# Replacements in a helical minibinder against ribosomal protein uS10

The surface covered by the binder lay across several strands, a helix and neighbouring loops of uS10, a protein of the small ribosomal subunit of Enterococcus faecalis. It offered a mixture of nonpolar, polar and charged side chains. All structures and binding effects described here were predicted by a model, and none was measured in an experiment.

Target sequence: MAKQKIRIRLKAYEHRILDQSADKIVETAKRTGADVSGPIPLPTERSLYTVIRATHKYKDSREQFEMRTHKRLIDIVNPTPKTVDALMKLDLPSGVNIEIKL

Starting binder sequence: SDYEEENERLFQEYFRLAARLRALEESGASDEEVREIIARIQATLRRQREVHRALFAEVQAEQ

Modelled complex:
């Protein structure tokens, strides 16, 4: 059996869907026989953006929004072929970004 | 991989579209304008799922 580690970084703008997705990934990996480390919260990334609303109602009005990108780290150690297949088919909430490192 | 770059682009695009949708709804935009943005969001999320599957398939091929 190959010694492999799959490092998964999850990002989302809403912490609820992020945690739901992290739990699904952890449970799926454990159920298929892999060892799991995490989910570990990583520092939240903050983005500032401006939405211009003024041309319709308020000529000079601008709104600034702070959007937070929540992040989690999951390490899956010694994944089986069944583990990867199950993760590929997993139905995660929309809006969750998955980054994978081997 | 090229999928990782596309993944980040889709994540950023989803954010921008969601913000634009909120602005349109607050301004009282027409139903057609709102539907167009919703369709783009849906397409972005569909492509995102395809990219995630491709990333896992790359992992699977290396086992």
């Amino acid at each position: 059996m190959a010694k492999q580690k799959i490092r998964i970084r999850l990002k989302a703008y809403e912490h609820r869907i992020l945690d739901q997705s992290a739990d699904k990934i952890v449970e799926t990996a454990k159920r298929t026989g892999a060892d799991v480390s995490g989910p570990i919260p990583l520092p939240t990334e903050r983005s500032l953006y401006t939405v211009i609303r003024a041309t319709h109602k308020y000529k000079d009005s601008r709104e600034q929004f702070e959007m937070r990108t929540h992040k989690r780290l999951i390490d899956i150690v010694n994944p089986t072929p069944k583990t990867v297949d199950a993760l590929m088919k997993l139905d995660l909430p929309s809006g969750v970004n998955i980054e994978i490192k081997l | 991989s090229d999928y990782e770059e596309e993944n980040e682009r889709l994540f950023q695009e989803y954010f921008r579209l969601a913000a634009r949708l909120r602005a349109l709804e607050e301004s009282g935009a027409s139903d057609e304008e709102v539907r167009e943005i919703i369709a783009r969001i849906q397409a972005t999320l569909r492509r995102q799922r395809e990219v995630h599957r491709a990333l896992f398939a790359e992992v699977q091929a290396e086992q």

The binder had 63 residues and was built around two helices. Each round applied one or more replacements to the parent sequence, meaning the best design up to that point, and was judged against it. The starting binder could not be placed on the target with confidence, so it had no dependable contacts.

## Round 1: Tyr14Leu/Gln48Phe/Arg53Leu/Val59Met

The Tyr14Leu/Gln48Phe/Arg53Leu/Val59Met variant was predicted to bind more weakly and was dropped. It traded polar groups on both helices for nonpolar ones and lengthened the side chain at position 59. Neither design had a reliable placement, so the loss could not be traced to a contact.

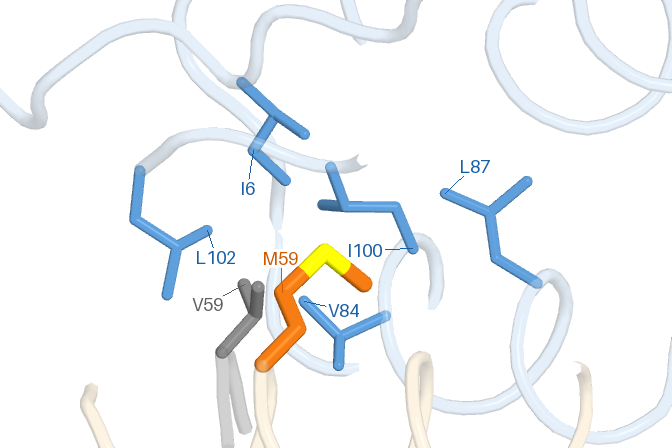
Val59Met is shown near target Ile6, Val84, Ile100 and Leu102, with the old side chain gray, the new one orange and target residues blue. The close-ups each come from a single predicted structure, whose polar contacts are dashed; the discussion ignores those that don't recur across predictions.

## Round 2: Ala19Arg/Gln60Arg

With Ala19Arg/Gln60Arg, predicted binding was about the same, and the parent sequence stayed. Each helix gained a long, positively charged side chain, but the binder's position on the target remained uncertain.

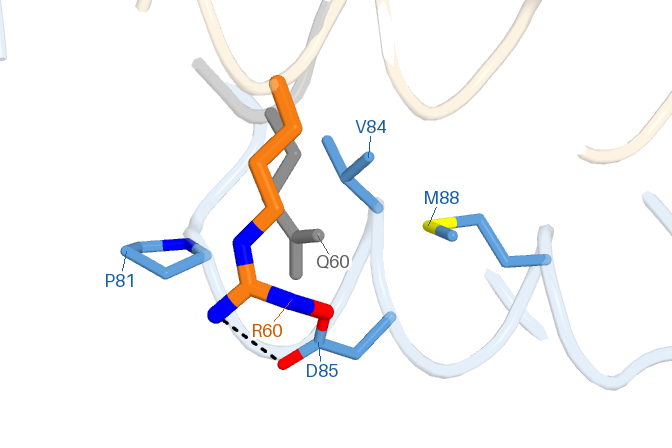
Gln60Arg is shown with target Pro81, Val84, Asp85 and Met88.

## Round 3: Leu45Ser/Phe56His/Glu62Tyr/Gln63Tyr

Leu45Ser/Phe56His/Glu62Tyr/Gln63Tyr gave a binder predicted to bind more weakly, and it was not kept. Two nonpolar side chains on the second helix became polar, and the chain now ended in tyrosines. Losing nonpolar surface may have mattered, though no trustworthy contacts were available to test that idea.

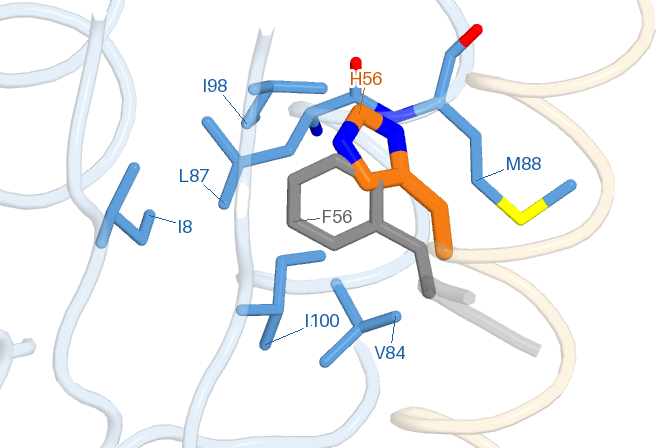
Phe56His is shown with target Ile8, Leu87, Met88, Ile98 and Ile100.

## Round 4: Asn7Gln/Phe11Tyr/His52Met/Gln63Ala

Carrying Asn7Gln/Phe11Tyr/His52Met/Gln63Ala, the binder was predicted to bind more weakly, so the parent sequence was retained. The first helix gained a longer amide and a ring hydroxyl, the second lost a hydrogen-bonding imidazole, and the last residue shrank. With the complex unresolved, no single replacement could be blamed.

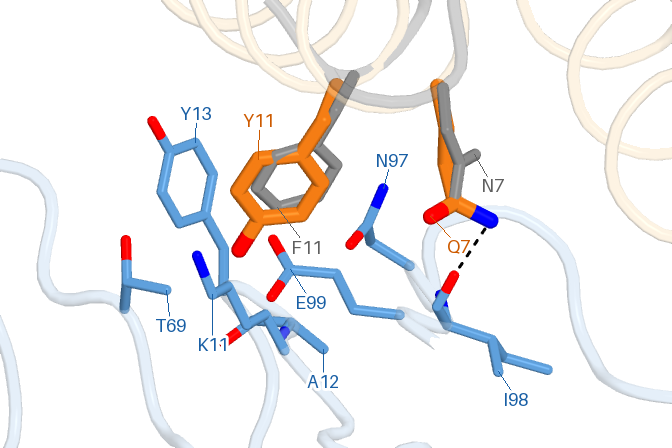
Phe11Tyr and Asn7Gln are shown with target Lys11, Ala12, Tyr13, Asn97 and Ile98.

## Round 5: Asn7Thr/Phe15Trp

The Asn7Thr/Phe15Trp design was predicted to bind slightly more weakly and was set aside. Both positions lay on the first helix. Threonine branches close to the backbone and tryptophan needs more room than phenylalanine, but the placement was too uncertain to show whether either property mattered.

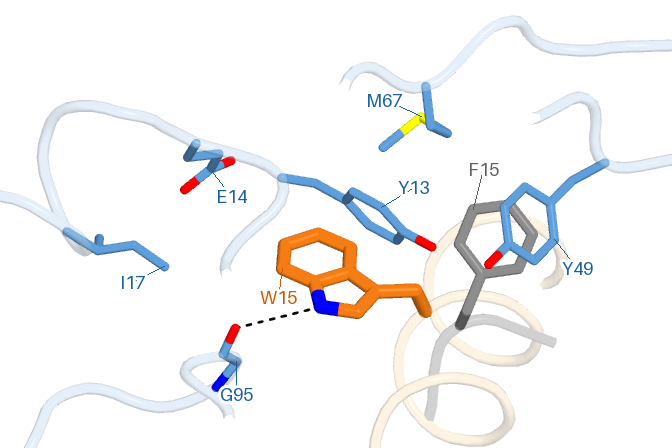
Phe15Trp is shown with target Tyr13, Tyr49, Met67 and Gly95.

## Round 6: Leu45Ser/Leu55Tyr

Leu45Ser/Leu55Tyr left predicted binding essentially unchanged and was not carried forward. One leucine on the second helix became small and polar and another became aromatic, without giving the binder a defined site.

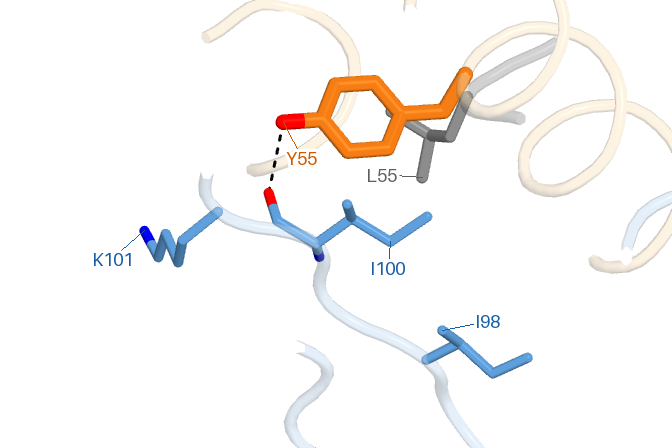
Leu55Tyr is shown with target Ile98, Ile100 and Lys101.

## Round 7: Asn7Ala/Gln12Glu/Phe15His/Leu45Gln

After Asn7Ala/Gln12Glu/Phe15His/Leu45Gln, the binder was predicted to bind about as tightly as the parent sequence, which stood. The set removed an amide at position 7, added a negative charge and made two nonpolar positions polar. How the chains met was still unclear.

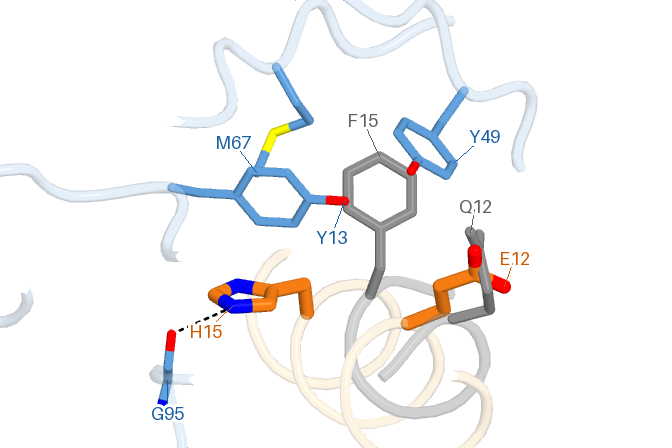
Phe15His and Gln12Glu are shown with target Tyr13, Tyr49, Met67 and Gly95.

## Round 8: Val59Tyr/Glu62Ser

Val59Tyr/Glu62Ser made no appreciable difference to predicted binding and was not adopted. The end of the second helix gained a ring and lost a negative charge, but neither position could be assigned a target partner.

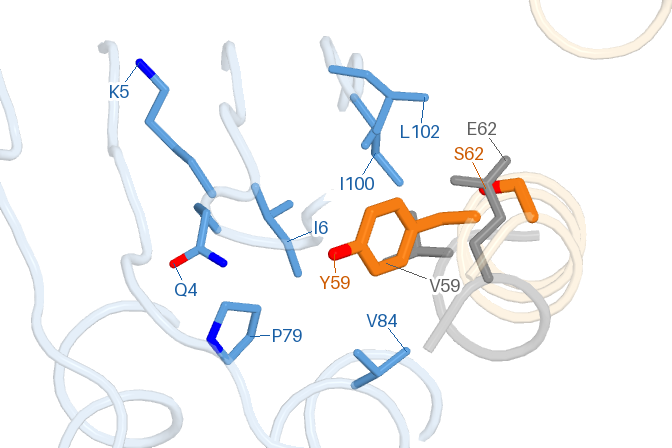
Val59Tyr and Glu62Ser are shown with target Gln4, Ile6, Val84, Ile100 and Leu102.

## Round 9: Glu8Tyr/Phe15Ala

For Glu8Tyr/Phe15Ala, predicted binding stayed level, and the parent sequence was kept. In effect, an aromatic ring moved about two turns along the first helix and an acid disappeared. Without a settled interface, this said little about what either position needed.

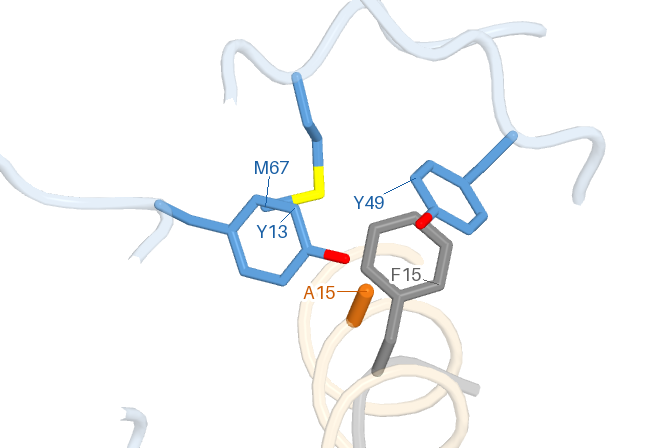
Phe15Ala is shown with target Tyr13, Tyr49 and Met67.

## Round 10: Asn7Ala/His52Lys

The Asn7Ala/His52Lys variant was predicted to bind much like the parent sequence and was not retained. A helix-favoring alanine on the first helix and a flexible, charged lysine on the second left the binder's orientation in doubt.

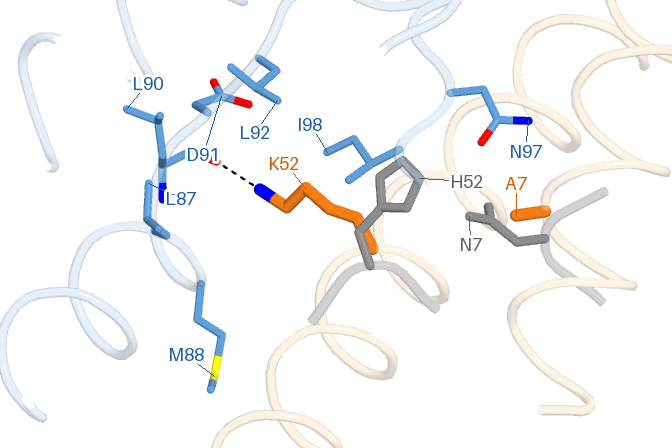
His52Lys and Asn7Ala are shown with target Leu87, Met88, Leu90, Asn97 and Ile98.

## Round 11: Glu4Asn

Glu4Asn alone had little effect on predicted binding, so the starting design remained the parent sequence. An acid near the start of the first helix became a shorter, neutral amide, and no dependable contacts emerged.

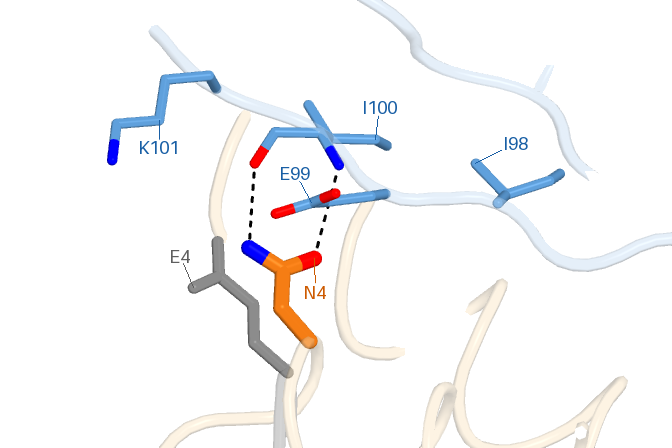
Glu4Asn is shown with target Ile98, Glu99, Ile100 and Lys101.

## Round 12: Gln12Ser/Gln63Trp

With Gln12Ser/Gln63Trp, the binder was predicted to bind about as before, and neither replacement was kept. Shortening a polar side chain on the first helix and adding a large ring at the terminus did not resolve where the binder sat.

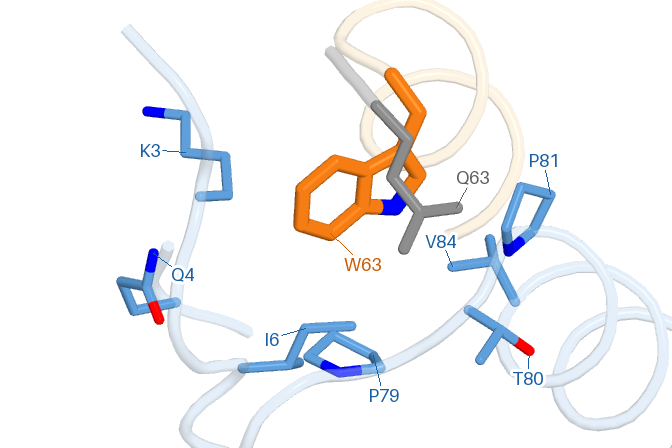
Gln63Trp is shown with target Gln4, Ile6, Pro79, Pro81 and Val84.

## Round 13: Glu4Asn/Phe56Trp

The Glu4Asn/Phe56Trp variant was predicted to bind slightly more tightly and became the parent sequence. Unlike its predecessor, it had a well-defined placement. Binder Trp56, on the second helix, nestled among target Ile8, Leu87, Met88, Ile98 and Ile100. Binder Asn4 lay against target Glu99 and hydrogen-bonded to the backbone of target Ile100.

Glu4Asn alone had changed little in round 11, which pointed to Phe56Trp, either by itself or together with Asn4. The larger indole ring plausibly filled the nonpolar patch between the target's helix and strands more completely.

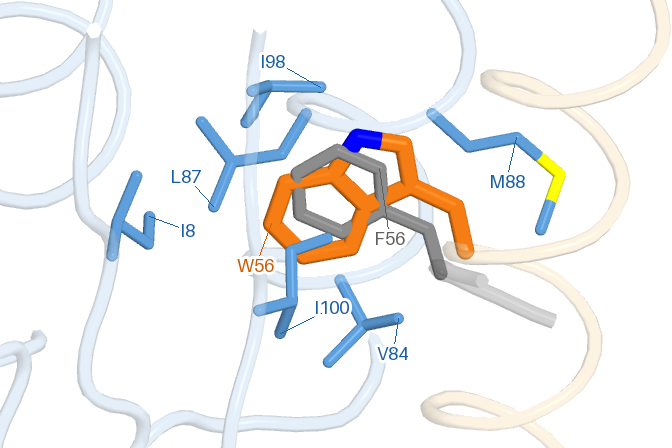
Phe56Trp is shown with target Ile8, Val84, Leu87, Met88, Ile98 and Ile100.

## Round 14: Asn7Leu/Glu8Asp

Asn7Leu/Glu8Asp produced a binder predicted to bind more tightly, and both first-helix replacements were carried forward. Binder Asn7 had hydrogen-bonded to the backbone of target Ile98, whereas leucine only grazed target Asn97 and Ile98. The shorter acid at binder position 8 preserved the salt bridge to target Lys11.

Elsewhere, binder Gln12 gained a hydrogen bond to target Tyr13, and binder Trp56 reached target Val84. Binder His52 and Trp56 lost contact with target Ile98, as did binder Phe11 with target Thr69. This suggested a small shift into a better fit, which could not be credited to either replacement alone.

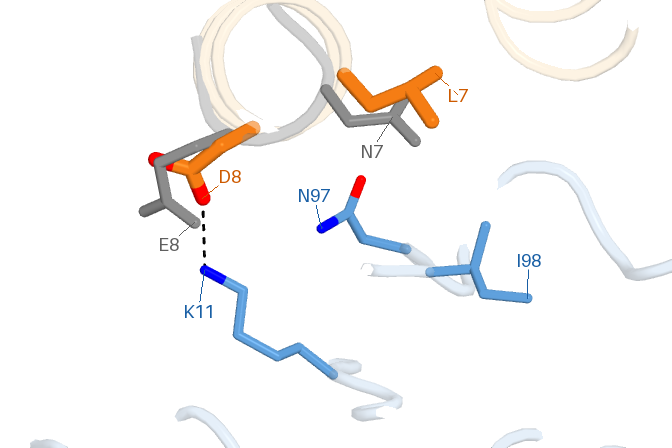
Glu8Asp and Asn7Leu are shown with target Lys11, Asn97 and Ile98.

## Round 15: Leu7Ala/Glu62Ala

Following Leu7Ala/Glu62Ala, predicted binding was about the same, and the parent sequence stayed. Alanine at binder position 7 skimmed target Asn97 and Ile98 just as leucine had. On the second helix, binder Glu62 had rested against target Leu102, while alanine made only marginal contact with that residue and target Gln4.

Binder Phe11 gained a backbone hydrogen bond to target Tyr13 and regained target Thr69. However, binder Gln12 lost its hydrogen bonds to target Tyr13 and Tyr49, binder Leu55 left target Ile100, and binder Asp8 approached the like charge of target Glu99. These gains and losses may have cancelled.

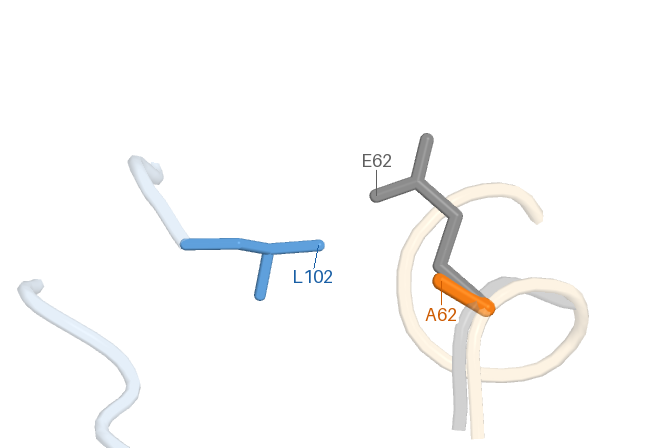
Glu62Ala is shown with target Leu102.

## Round 16: Ala19Arg/Leu45Gln/Gln60Arg/Glu62Ala

With Ala19Arg/Leu45Gln/Gln60Arg/Glu62Ala, the binder was predicted to bind far more tightly, and it became the parent sequence. Binder Gln60 had leaned on target Val84. Arginine kept that contact, reached target Met88 and formed a salt bridge with target Asp85, its long stem and charged tip apparently suiting a helix face that was both nonpolar and acidic. Binder Gln45 hydrogen-bonded to target Ser94, a loop residue that leucine had only brushed.

Binder Arg19 lightly touched target Met67 where alanine had no lasting partner, and Glu62Ala reduced the contact with target Leu102. Binder Phe11 gained target Gly95 and Val96, binder Tyr14 gained target Ser94, and binder Trp56 lost target Val84.

The new polar bonds were a plausible cause, though no replacement was isolated. All four had appeared in sets with little predicted effect, in rounds 2, 7 and 15, so their value probably depended on the combination or on an already established interface.

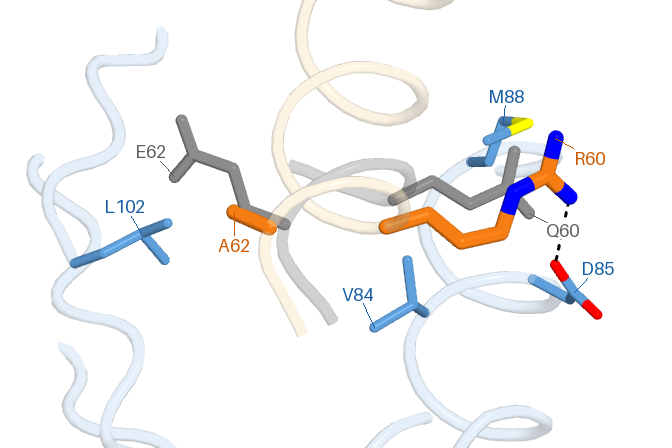
Gln60Arg and Glu62Ala are shown with target Val84, Asp85, Met88 and Leu102.

## Round 17: Thr44Val

The Thr44Val design was predicted to bind slightly more tightly and was kept. A hydroxyl on the second helix became a methyl group, and neither residue made persistent contact with the target. Binder His52 gained a hydrogen bond to the backbone of target Leu90, so the benefit may have come indirectly, through a small adjustment of the helix.

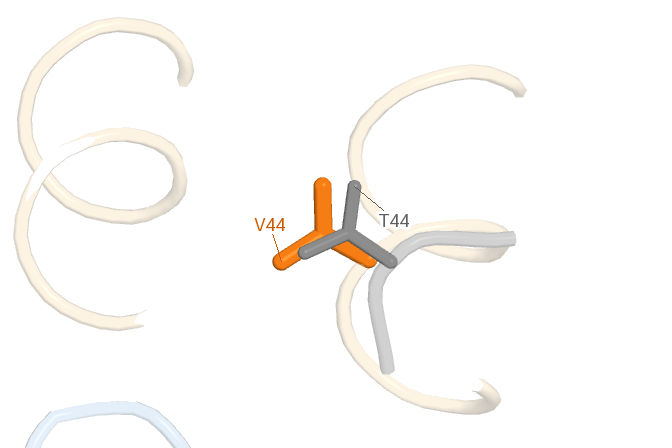
Thr44Val is shown with no target residue near enough to be drawn.

## Round 18: Arg16Met/Gln42Arg

Arg16Met/Gln42Arg yielded a design predicted to bind more tightly, which became the parent sequence. The first helix lost a positive charge and the second gained one. Neither position held a lasting contact with the target before or after, so the contacts did not explain the improvement.

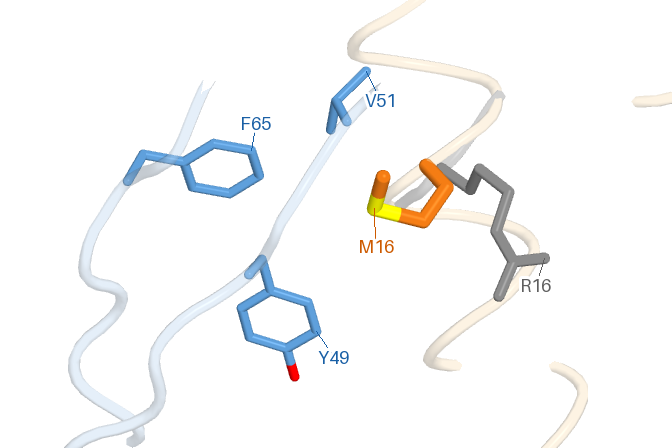
Arg16Met is shown with target Tyr49, Val51 and Phe65.

## Round 19: Asn4Glu/Trp56Phe

With Asn4Glu/Trp56Phe, which restored two starting residues, the binder was predicted to bind far more weakly, and the parent sequence was retained. Like asparagine, binder Glu4 touched target Glu99 and hydrogen-bonded to the backbone of target Ile100, and it now also lay against the latter. Binder Phe56 kept target Leu87, Met88 and Ile100 and added Ile98, but lost the strand residues Ile6 and Ile8 that tryptophan had reached. Binder Val59 also lost target Leu102.

The smaller ring probably left the nonpolar patch underfilled, although an acid beside target Glu99 could also have contributed. Undoing this pair cost much more than introducing it had gained, suggesting that later improvements relied on it.

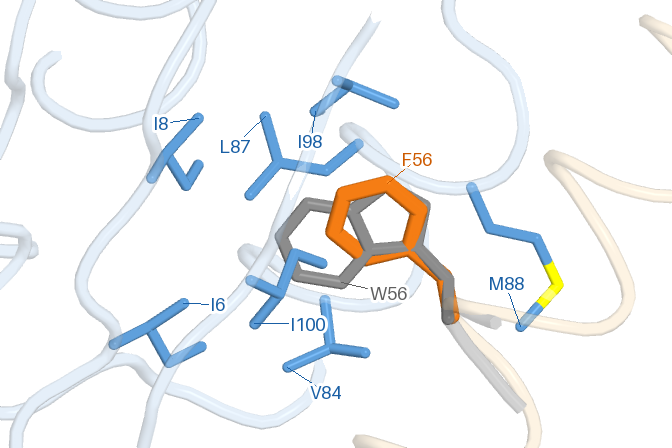
Trp56Phe is shown with target Ile6, Ile8, Leu87, Met88, Ile98 and Ile100.

## The final design

The best design came from round 18 and was predicted to bind far more tightly than the starting binder, with a confidently modelled interface. It carried Glu4Asn/Asn7Leu/Glu8Asp/Arg16Met/Ala19Arg/Gln42Arg/Thr44Val/Leu45Gln/Phe56Trp/Gln60Arg/Glu62Ala.

Final binder sequence: SDYNEELDRLFQEYFMLARRLRALEESGASDEEVREIIARIRAVQRRQREVHRALWAEVRAAQ

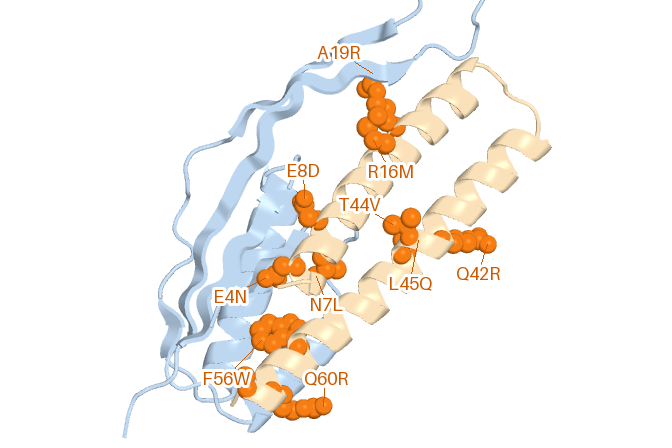
The whole final complex is shown with the target pale blue, the binder pale orange and side chains that differ from the start as orange spheres.

## What the predictions favored against uS10

On the second helix, the predictions favored a large aromatic side chain at binder position 56, where tryptophan spanned target Ile6, Ile8, Leu87, Met88 and Ile100. Nonpolar binder Leu55 and Val59 extended this cover over target Ile100, with Val59 also reaching target Ile6 and Leu102. Polar residues bordered the patch. Binder Arg60 paired with target Asp85, binder Arg53 lay along target Met88, and binder His52 hydrogen-bonded to the backbone of target Leu87 and Leu90. The amides of binder Gln45 and Gln48 engaged target Ser94.

On the first helix, the favored design placed a neutral amide at position 4 beside target Glu99 and Ile100, an acid at 8 opposite target Lys11, and glutamine at 12 bonded to target Tyr13 and Tyr49. The rings of binder Phe11, Tyr14 and Phe15 together covered target Lys11 to Tyr13, Ser94 to Asn97, Phe65 and Met67, and binder Arg19 also met target Phe65. These roles came from the final model, and most were never tested individually.

The clearest change to avoid was shrinking binder Trp56 while returning an acid to position 4. Sets that removed the hydrogen-bonding groups of binder Gln48 or His52 were also predicted to bind more weakly, though they included other replacements and preceded any defined interface. Positions off the interface were worth attention too, since the predictions favored binder Val44 and the Met16 and Arg42 pair without any lasting target contact of their own.